# Minibinder mutations against a Seryl_tRNA_N domain-containing protein

The starting design is an 80-residue helical minibinder set against a Seryl_tRNA_N domain-containing protein from Strongyloidea. The target sequence may represent only one domain of that protein.

Target: MTCTIPGHSGRLSLKIEDSHRAEFVSRLQRLLKKSEERREKFQGKAEKYESIVARDRQEGKVKPHIIEKNEKKASQARGAAKGAEEEMMRLQVLLKEISA

Starting design: SKEEREAREALEKLVKKAKKVAGSDRLISVAVFILEAVFALDNLPYQNISEELKEEIAEIIRFHLKRAGETVEKIQAAMQ

Backbone model:
Amino acid sequence: MTCTIPGHSGRLSLKIEDSHRAEFVSRLQRLLKKSEERREKFQGKAEKYESIVARDRQEGKVKPHIIEKNEKKASQARGAAKGAEEEMMRLQVLLKEISA
Amino acid sequence: SKEEREAREALEKLVKKAKKVAGSDRLISVAVFILEAVFALDNLPYQNISEELKEEIAEIIRFHLKRAGETVEKIQAAMQ
């Protein structure tokens, strides 16, 4: 079977022996599960810091550098969740291609 | 960073080498490693760690990509 792996400068087409299909699928499924867990973790973290920042801004009694620190944490968590979602999508495409 | 750019260049070289050995039963580990390297590099900007540590991680990724390329070259030679 042929597997097309997306890369940064193009696509990689690899021929994988059919006798190894089940192993490759299993490894991709483990990667997918890890990506799902990371997305959920970072989405929760982003929501937490976004709530803290919103509360602190409304109260107006928190030092600006503390708010800025938490805004950075929220932004990094939101970006990490998006990255994990993109990984999930890439893995789902690969798993669909292997099953076709 | 310079280290991240060099790691992405090493990834591209590994991808090109792996294409030359199509049909090898040894490619599963290489294919999974390429995916992991793509994910690790793409996720690096979002990690909450120092820029120095990001550079160290990118250097480690580049080192392993280079060694994987050497393994692919050995597989290619053995297919003769």

The binder's second helix supplies most of the initial interface, running from I28, beside target I16, H20 and F24, to Y46, over target G79 and A80. Its first helix lies along target H8, S9 and L12.

All structures and binding effects here are model predictions, and experiments might show something different. Each variant is made from, and compared with, the best design so far, called the parent.

## 1. Y to N at position 46 and V to L at position 72

Binder Y46, on helix 2, rests on target G79 and A80, while binder V72, on helix 3, has no lasting contact with the target. Together the mutations are predicted to boost binding, and both are carried forward.

Neither new residue holds a steady contact in this model. Elsewhere, binder I34 gains target L12, while binder I28 loses target I16 and binder V32 loses target F24. These shifts do not clearly explain the gain, and neither mutation can be credited alone.

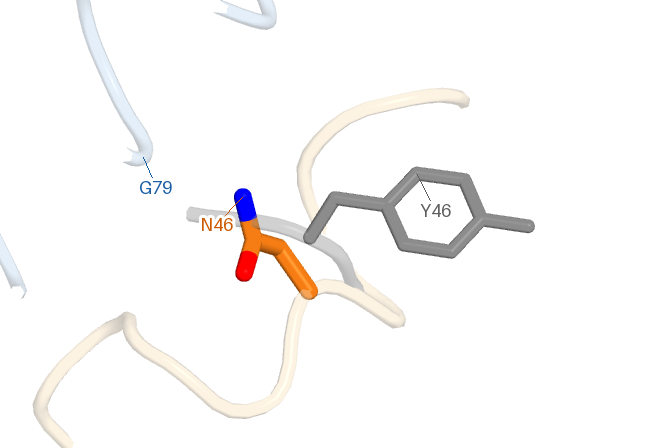
Y to N at position 46 near target G79, with the old binder overlaid on the new pose, the old side chain gray, the new one orange and the target blue. Here and below, any dashes link polar atoms that lie close in one sampled model; the description keeps to bonds found in a majority of the models.

## 2. E to V at position 36

Binder E36 sits midway along helix 2, against target L31. The variant is predicted to bind better and becomes the parent.

Valine keeps that contact. Farther along, binder N46 now hydrogen bonds to the backbone of target G79, and binder I49 meets target A80. A small hydrocarbon side chain is probably a better neighbor for leucine than a carboxylate, which is costly to shield from water.

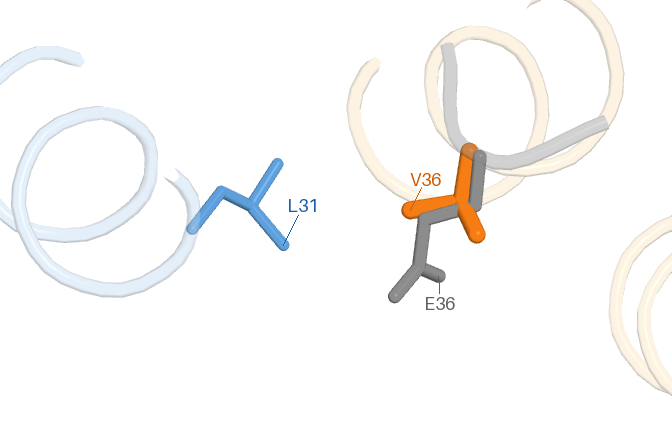
E to V at position 36, beside target L31.

## 3. S to F at position 50

Binder S50, in the loop after helix 2, only grazes target Q76. Phenylalanine is predicted to diminish binding sharply, so serine stays.

The model no longer places the binder reliably, leaving no new contacts to interpret. The ring may crowd the edge of the interface or disturb a loop that suits a small polar residue.

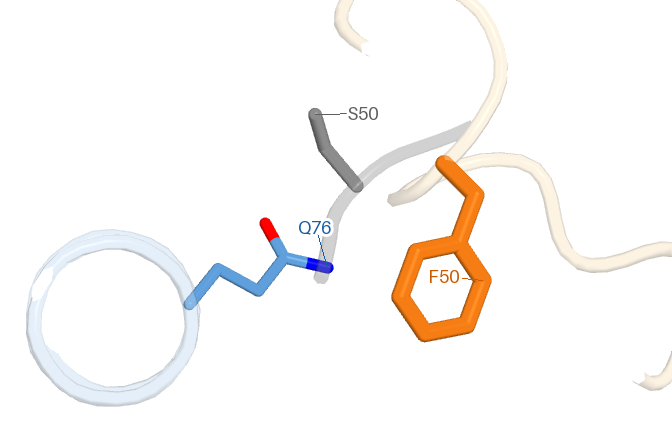
S to F at position 50 near target Q76, with the variant overlaid on the parent's pose.

## 4. F to R at position 39

Binder F39 projects from helix 2 onto target E87, R90 and L91. With arginine, the design is predicted to bind far worse, and the parent stands.

No dependable binding arrangement emerges. Phenylalanine can cover L91 and the hydrocarbon stems of the charged residues around it. Arginine might seem a partner for E87, but it likely sacrifices that nonpolar cover while bringing positive charge close to R90.

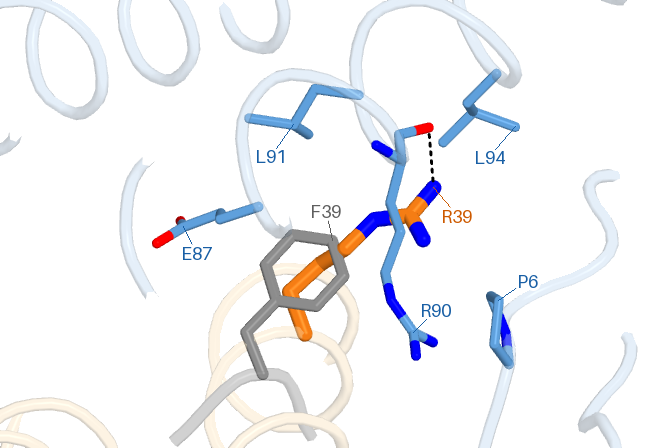
F to R at position 39, among target P6, E87, R90, L91 and L94.

## 5. I to F at position 28

Near the start of helix 2, binder I28 nestles against target H20, E23 and F24. A large loss of binding is predicted, and the mutation is dropped.

The variant's position on the target becomes uncertain. Both side chains are hydrophobic, so shape is the likely problem: a broad, rigid ring may not fit where branched isoleucine does.

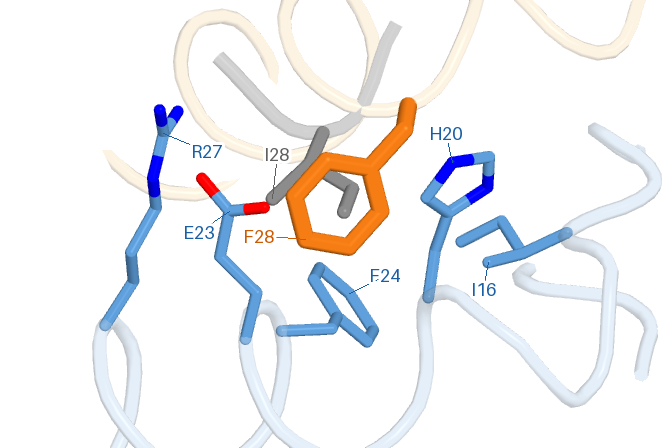
I to F at position 28, with target I16, H20, E23, F24 and R27.

## 6. D to Y at position 42

Binder D42, on helix 2, touches target H8 and forms a salt bridge with target R90. The tyrosine variant is predicted to bind much worse and is set aside.

The model cannot settle on a complex. Tyrosine removes the charge that pairs with R90 and adds considerable bulk, and either change could be responsible.

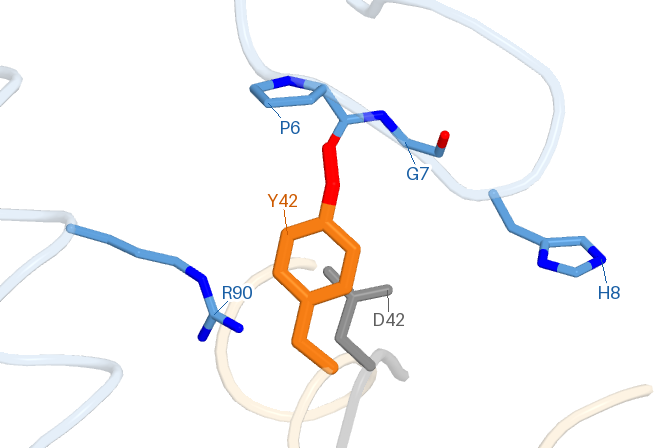
D to Y at position 42, near target P6, G7, H8 and R90.

## 7. D to E at position 42

The same binder aspartate, lying against target H8 and paired with target R90, is lengthened by one methylene group. This too is predicted to diminish binding greatly, so D42 remains.

Again there is no trustworthy pose. Because glutamate keeps the negative charge, charge alone cannot be what this site needs. The short reach of aspartate probably places its carboxylate where a longer side chain cannot comfortably put one.

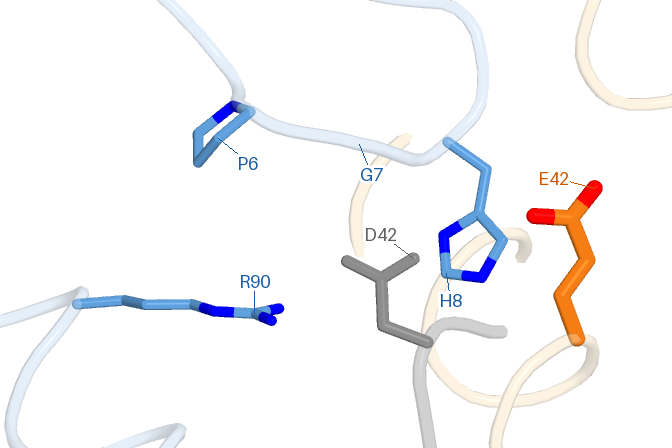
D to E at position 42 near target P6, G7, H8 and R90, overlaid on the parent's pose.

## 8. K to W at position 19 and G to R at position 23

Binder K19, on helix 1, leans on target S13, and binder G23, in the following loop, brushes target E17. The double mutant is predicted to bind far worse, and neither mutation is kept.

Its placement is too uncertain to read contacts from. Tryptophan may crowd the target's strand, or the loop may need the backbone freedom of glycine. This variant cannot separate those possibilities.

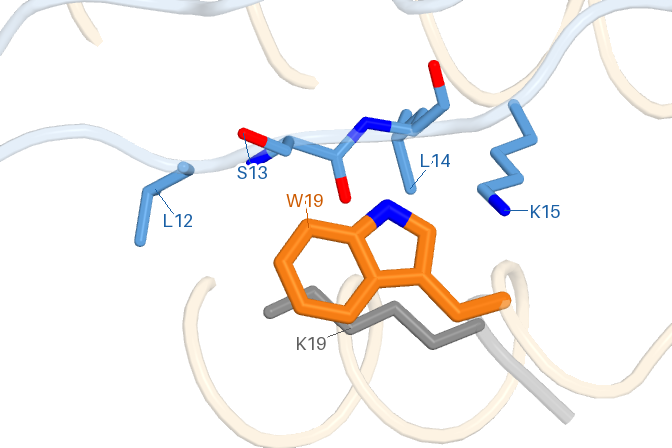
K to W at position 19 beside target L12, S13, L14 and K15, overlaid on the parent's pose.

## 9. F to K at position 39

Lysine replaces the binder ring that covers target E87, R90 and L91. Predicted binding falls steeply, and the parent is unchanged.

As with arginine, the model finds no convincing way to dock the binder. Both results suggest that a flexible, positively charged chain cannot substitute for the nonpolar face of phenylalanine.

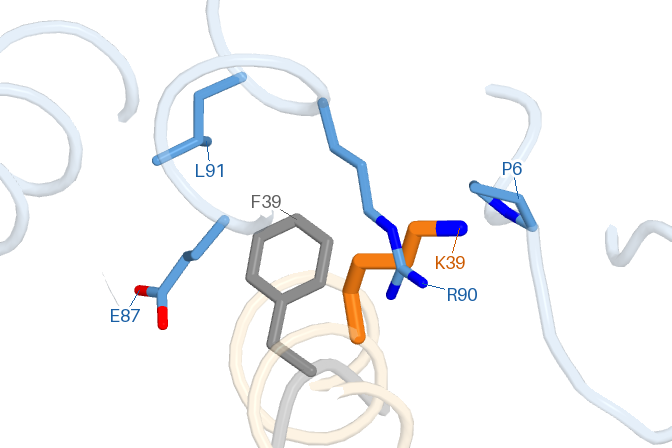
F to K at position 39, with target P6, E87, R90 and L91, overlaid on the parent's pose.

## 10. R to Q at position 8 and D to Y at position 25

Binder R8, on helix 1, makes glancing contact with target H8, and binder D25, in the loop before helix 2, lies against target H20. The pair is predicted to leave binding about the same and is not adopted.

Q8 skims target S9, and Y25 reaches both H20 and E23 on the target, while binder I49 loses target A80. These positions may be peripheral enough to tolerate change, although opposing effects could also cancel.

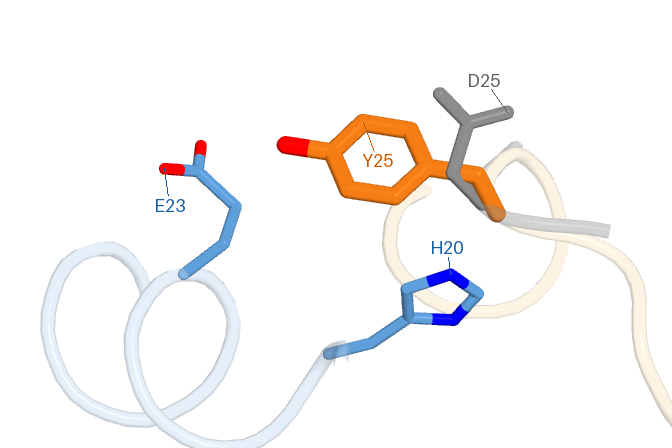
D to Y at position 25, beside target H20 and E23.

## 11. E to A at position 12 and F to K at position 39

Binder E12, on helix 1, hydrogen bonds to target S9, and binder F39 sits on target E87, R90 and L91. This combination is predicted to bind much worse and is discarded.

The complex is poorly defined. Lysine at position 39 has that effect by itself in variant 9, so the result says little about E12 beyond showing that alanine there offers no rescue.

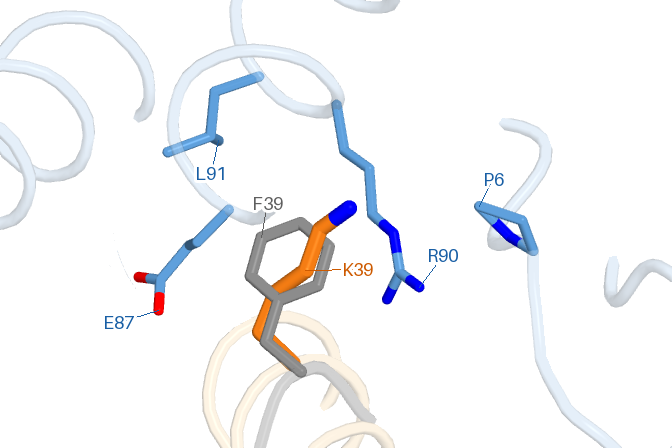
F to K at position 39 near target P6, E87, R90 and L91, overlaid on the parent's pose.

## 12. S to D at position 29

Binder S29, early in helix 2, hydrogen bonds to target R27. Aspartate is predicted to boost binding, making this variant the parent.

The hydrogen bond becomes a salt bridge, and binder L35 gains contact with target F24. Aspartate likely helps by offering the arginine an opposite charge while remaining compact.

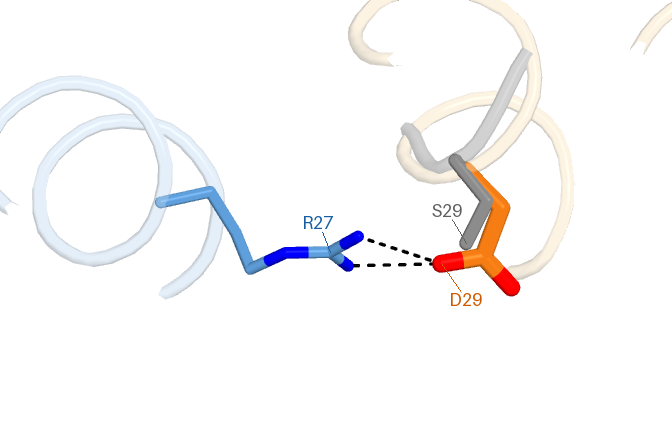
S to D at position 29, facing target R27.

## 13. D to R at position 42

This mutation reverses the charge of binder D42, which contacts target H8 and pairs with target R90. The variant is predicted to bind far worse, and aspartate is retained.

Binder R42 lies against target R90, putting like charges together. Binder G23 also loses a backbone hydrogen bond to target E17, and binder V32 loses target L31. Repulsion probably contributes, but the tyrosine and glutamate results suggest that extra length is a problem as well.

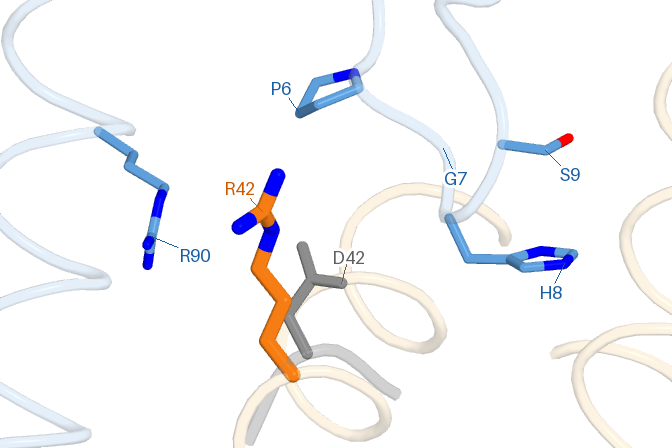
D to R at position 42, among target P6, G7, H8, S9 and R90.

## 14. V to E at position 36

Binder V36, which rests on target L31, returns to its starting identity. The reversal is predicted to diminish binding, so valine stays.

Glutamate still touches L31, but binder L35, I49 and L53 lose their contacts with target F24, A80 and F42, respectively. This agrees with variant 2 and supports the inference that a nonpolar residue here seats the binder better.

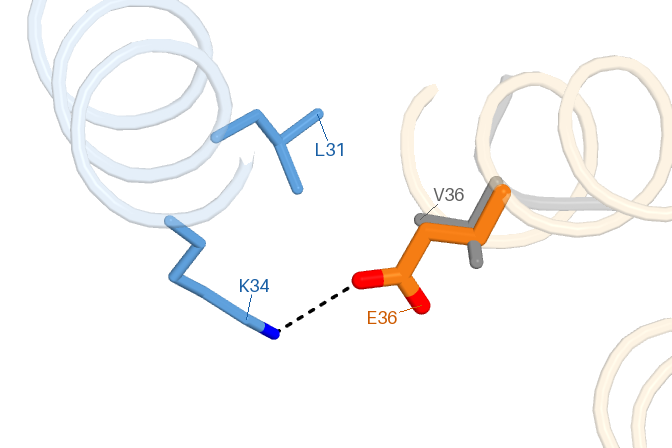
V to E at position 36, near target L31 and K34.

## 15. V to W at position 32

Binder V32, on helix 2, fits against target F24, R27 and L31. With tryptophan the design is predicted to bind much worse, and the parent holds.

The ring keeps those neighbors and adds target L28, which binder L35 now touches too. However, binder V36 loses target L31, and binder G23 loses its backbone hydrogen bond to target E17. The bulky side chain probably wedges the surfaces out of register, so its wider reach brings no net benefit.

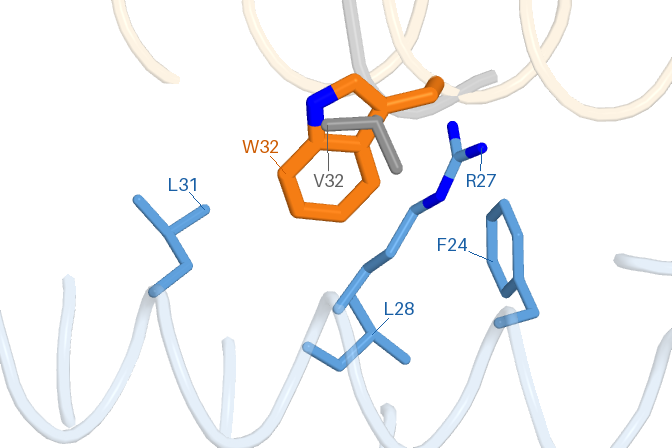
V to W at position 32, against target F24, R27, L28 and L31.

## 16. Q to L at position 47

Binder Q47, in the loop after helix 2, lightly touches target G79, A80, G83 and E86. Leucine is predicted to boost binding and is carried forward.

L47 itself only skirts target Q76, but the whole binder shifts. Binder R26 gains a salt bridge with target E23, and binder A31 meets target L14, though binder D29 also comes near the like charge of E23. Binder V15, G23 and D25 lose their contacts with target L12, E17 and H20, respectively. The gain may come from this repositioning, since leucine's own contact does not explain it.

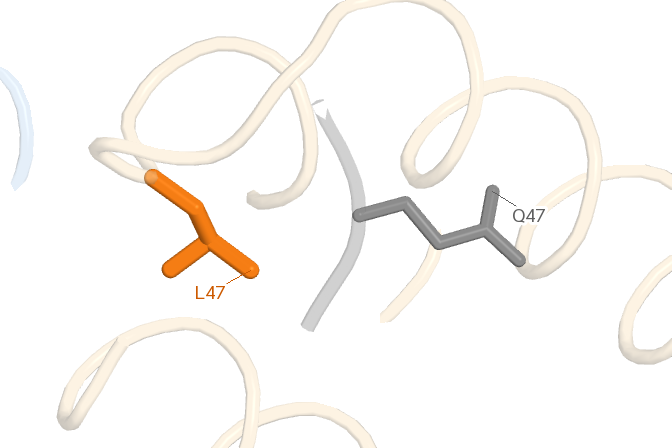
Q to L at position 47, with the old binder overlaid on the new pose and no target residue close enough to be drawn.

## The resulting design

Variant 16 is the best overall. It carries N46, L72, V36, D29 and L47, has a confidently modelled interface, and is predicted to bind far better than the starting design.

Final design: SKEEREAREALEKLVKKAKKVAGSDRLIDVAVFILVAVFALDNLPNLNISEELKEEIAEIIRFHLKRAGETLEKIQAAMQ

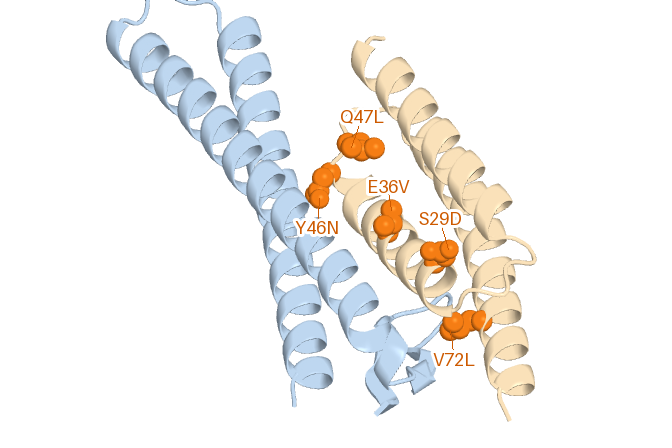
The final complex, with the target pale blue, the binder pale orange and side chains that differ from the start shown as orange spheres.

## What the target wants from a binder

The predictions favor a closely fitted nonpolar face on binder helix 2. I28 and V32 meet the surface around target F24, V36 covers target L31, and F39 lies over target E87, R90 and L91. Modest branched side chains suit the first three positions, and the aromatic ring suits the last. Binder A31, I34, L35 and V38 extend this face toward target I5, P6, G7, L12, L14 and L94, although none is varied here.

Short acidic side chains are favored opposite the target's arginines, with D29 facing R27 and D42 facing R90. In the final model, binder R26 pairs with target E23, and binder N46 and N48 hydrogen bond to target G79 and Q76. From helix 3, binder L72 meets target L12 and L14, while the binder's own Q76 bonds to the backbone of target S13 and K15. Leucine is preferred over glutamine at binder position 47, probably indirectly.

The predictions argue against large rings at binder positions 28, 32 and 50, positive charge at 39, glutamate at 36, longer side chains at 42 even when acidic, and the combination of W19 and R23. Across these variants, a good match of size and charge appears to matter more than added surface.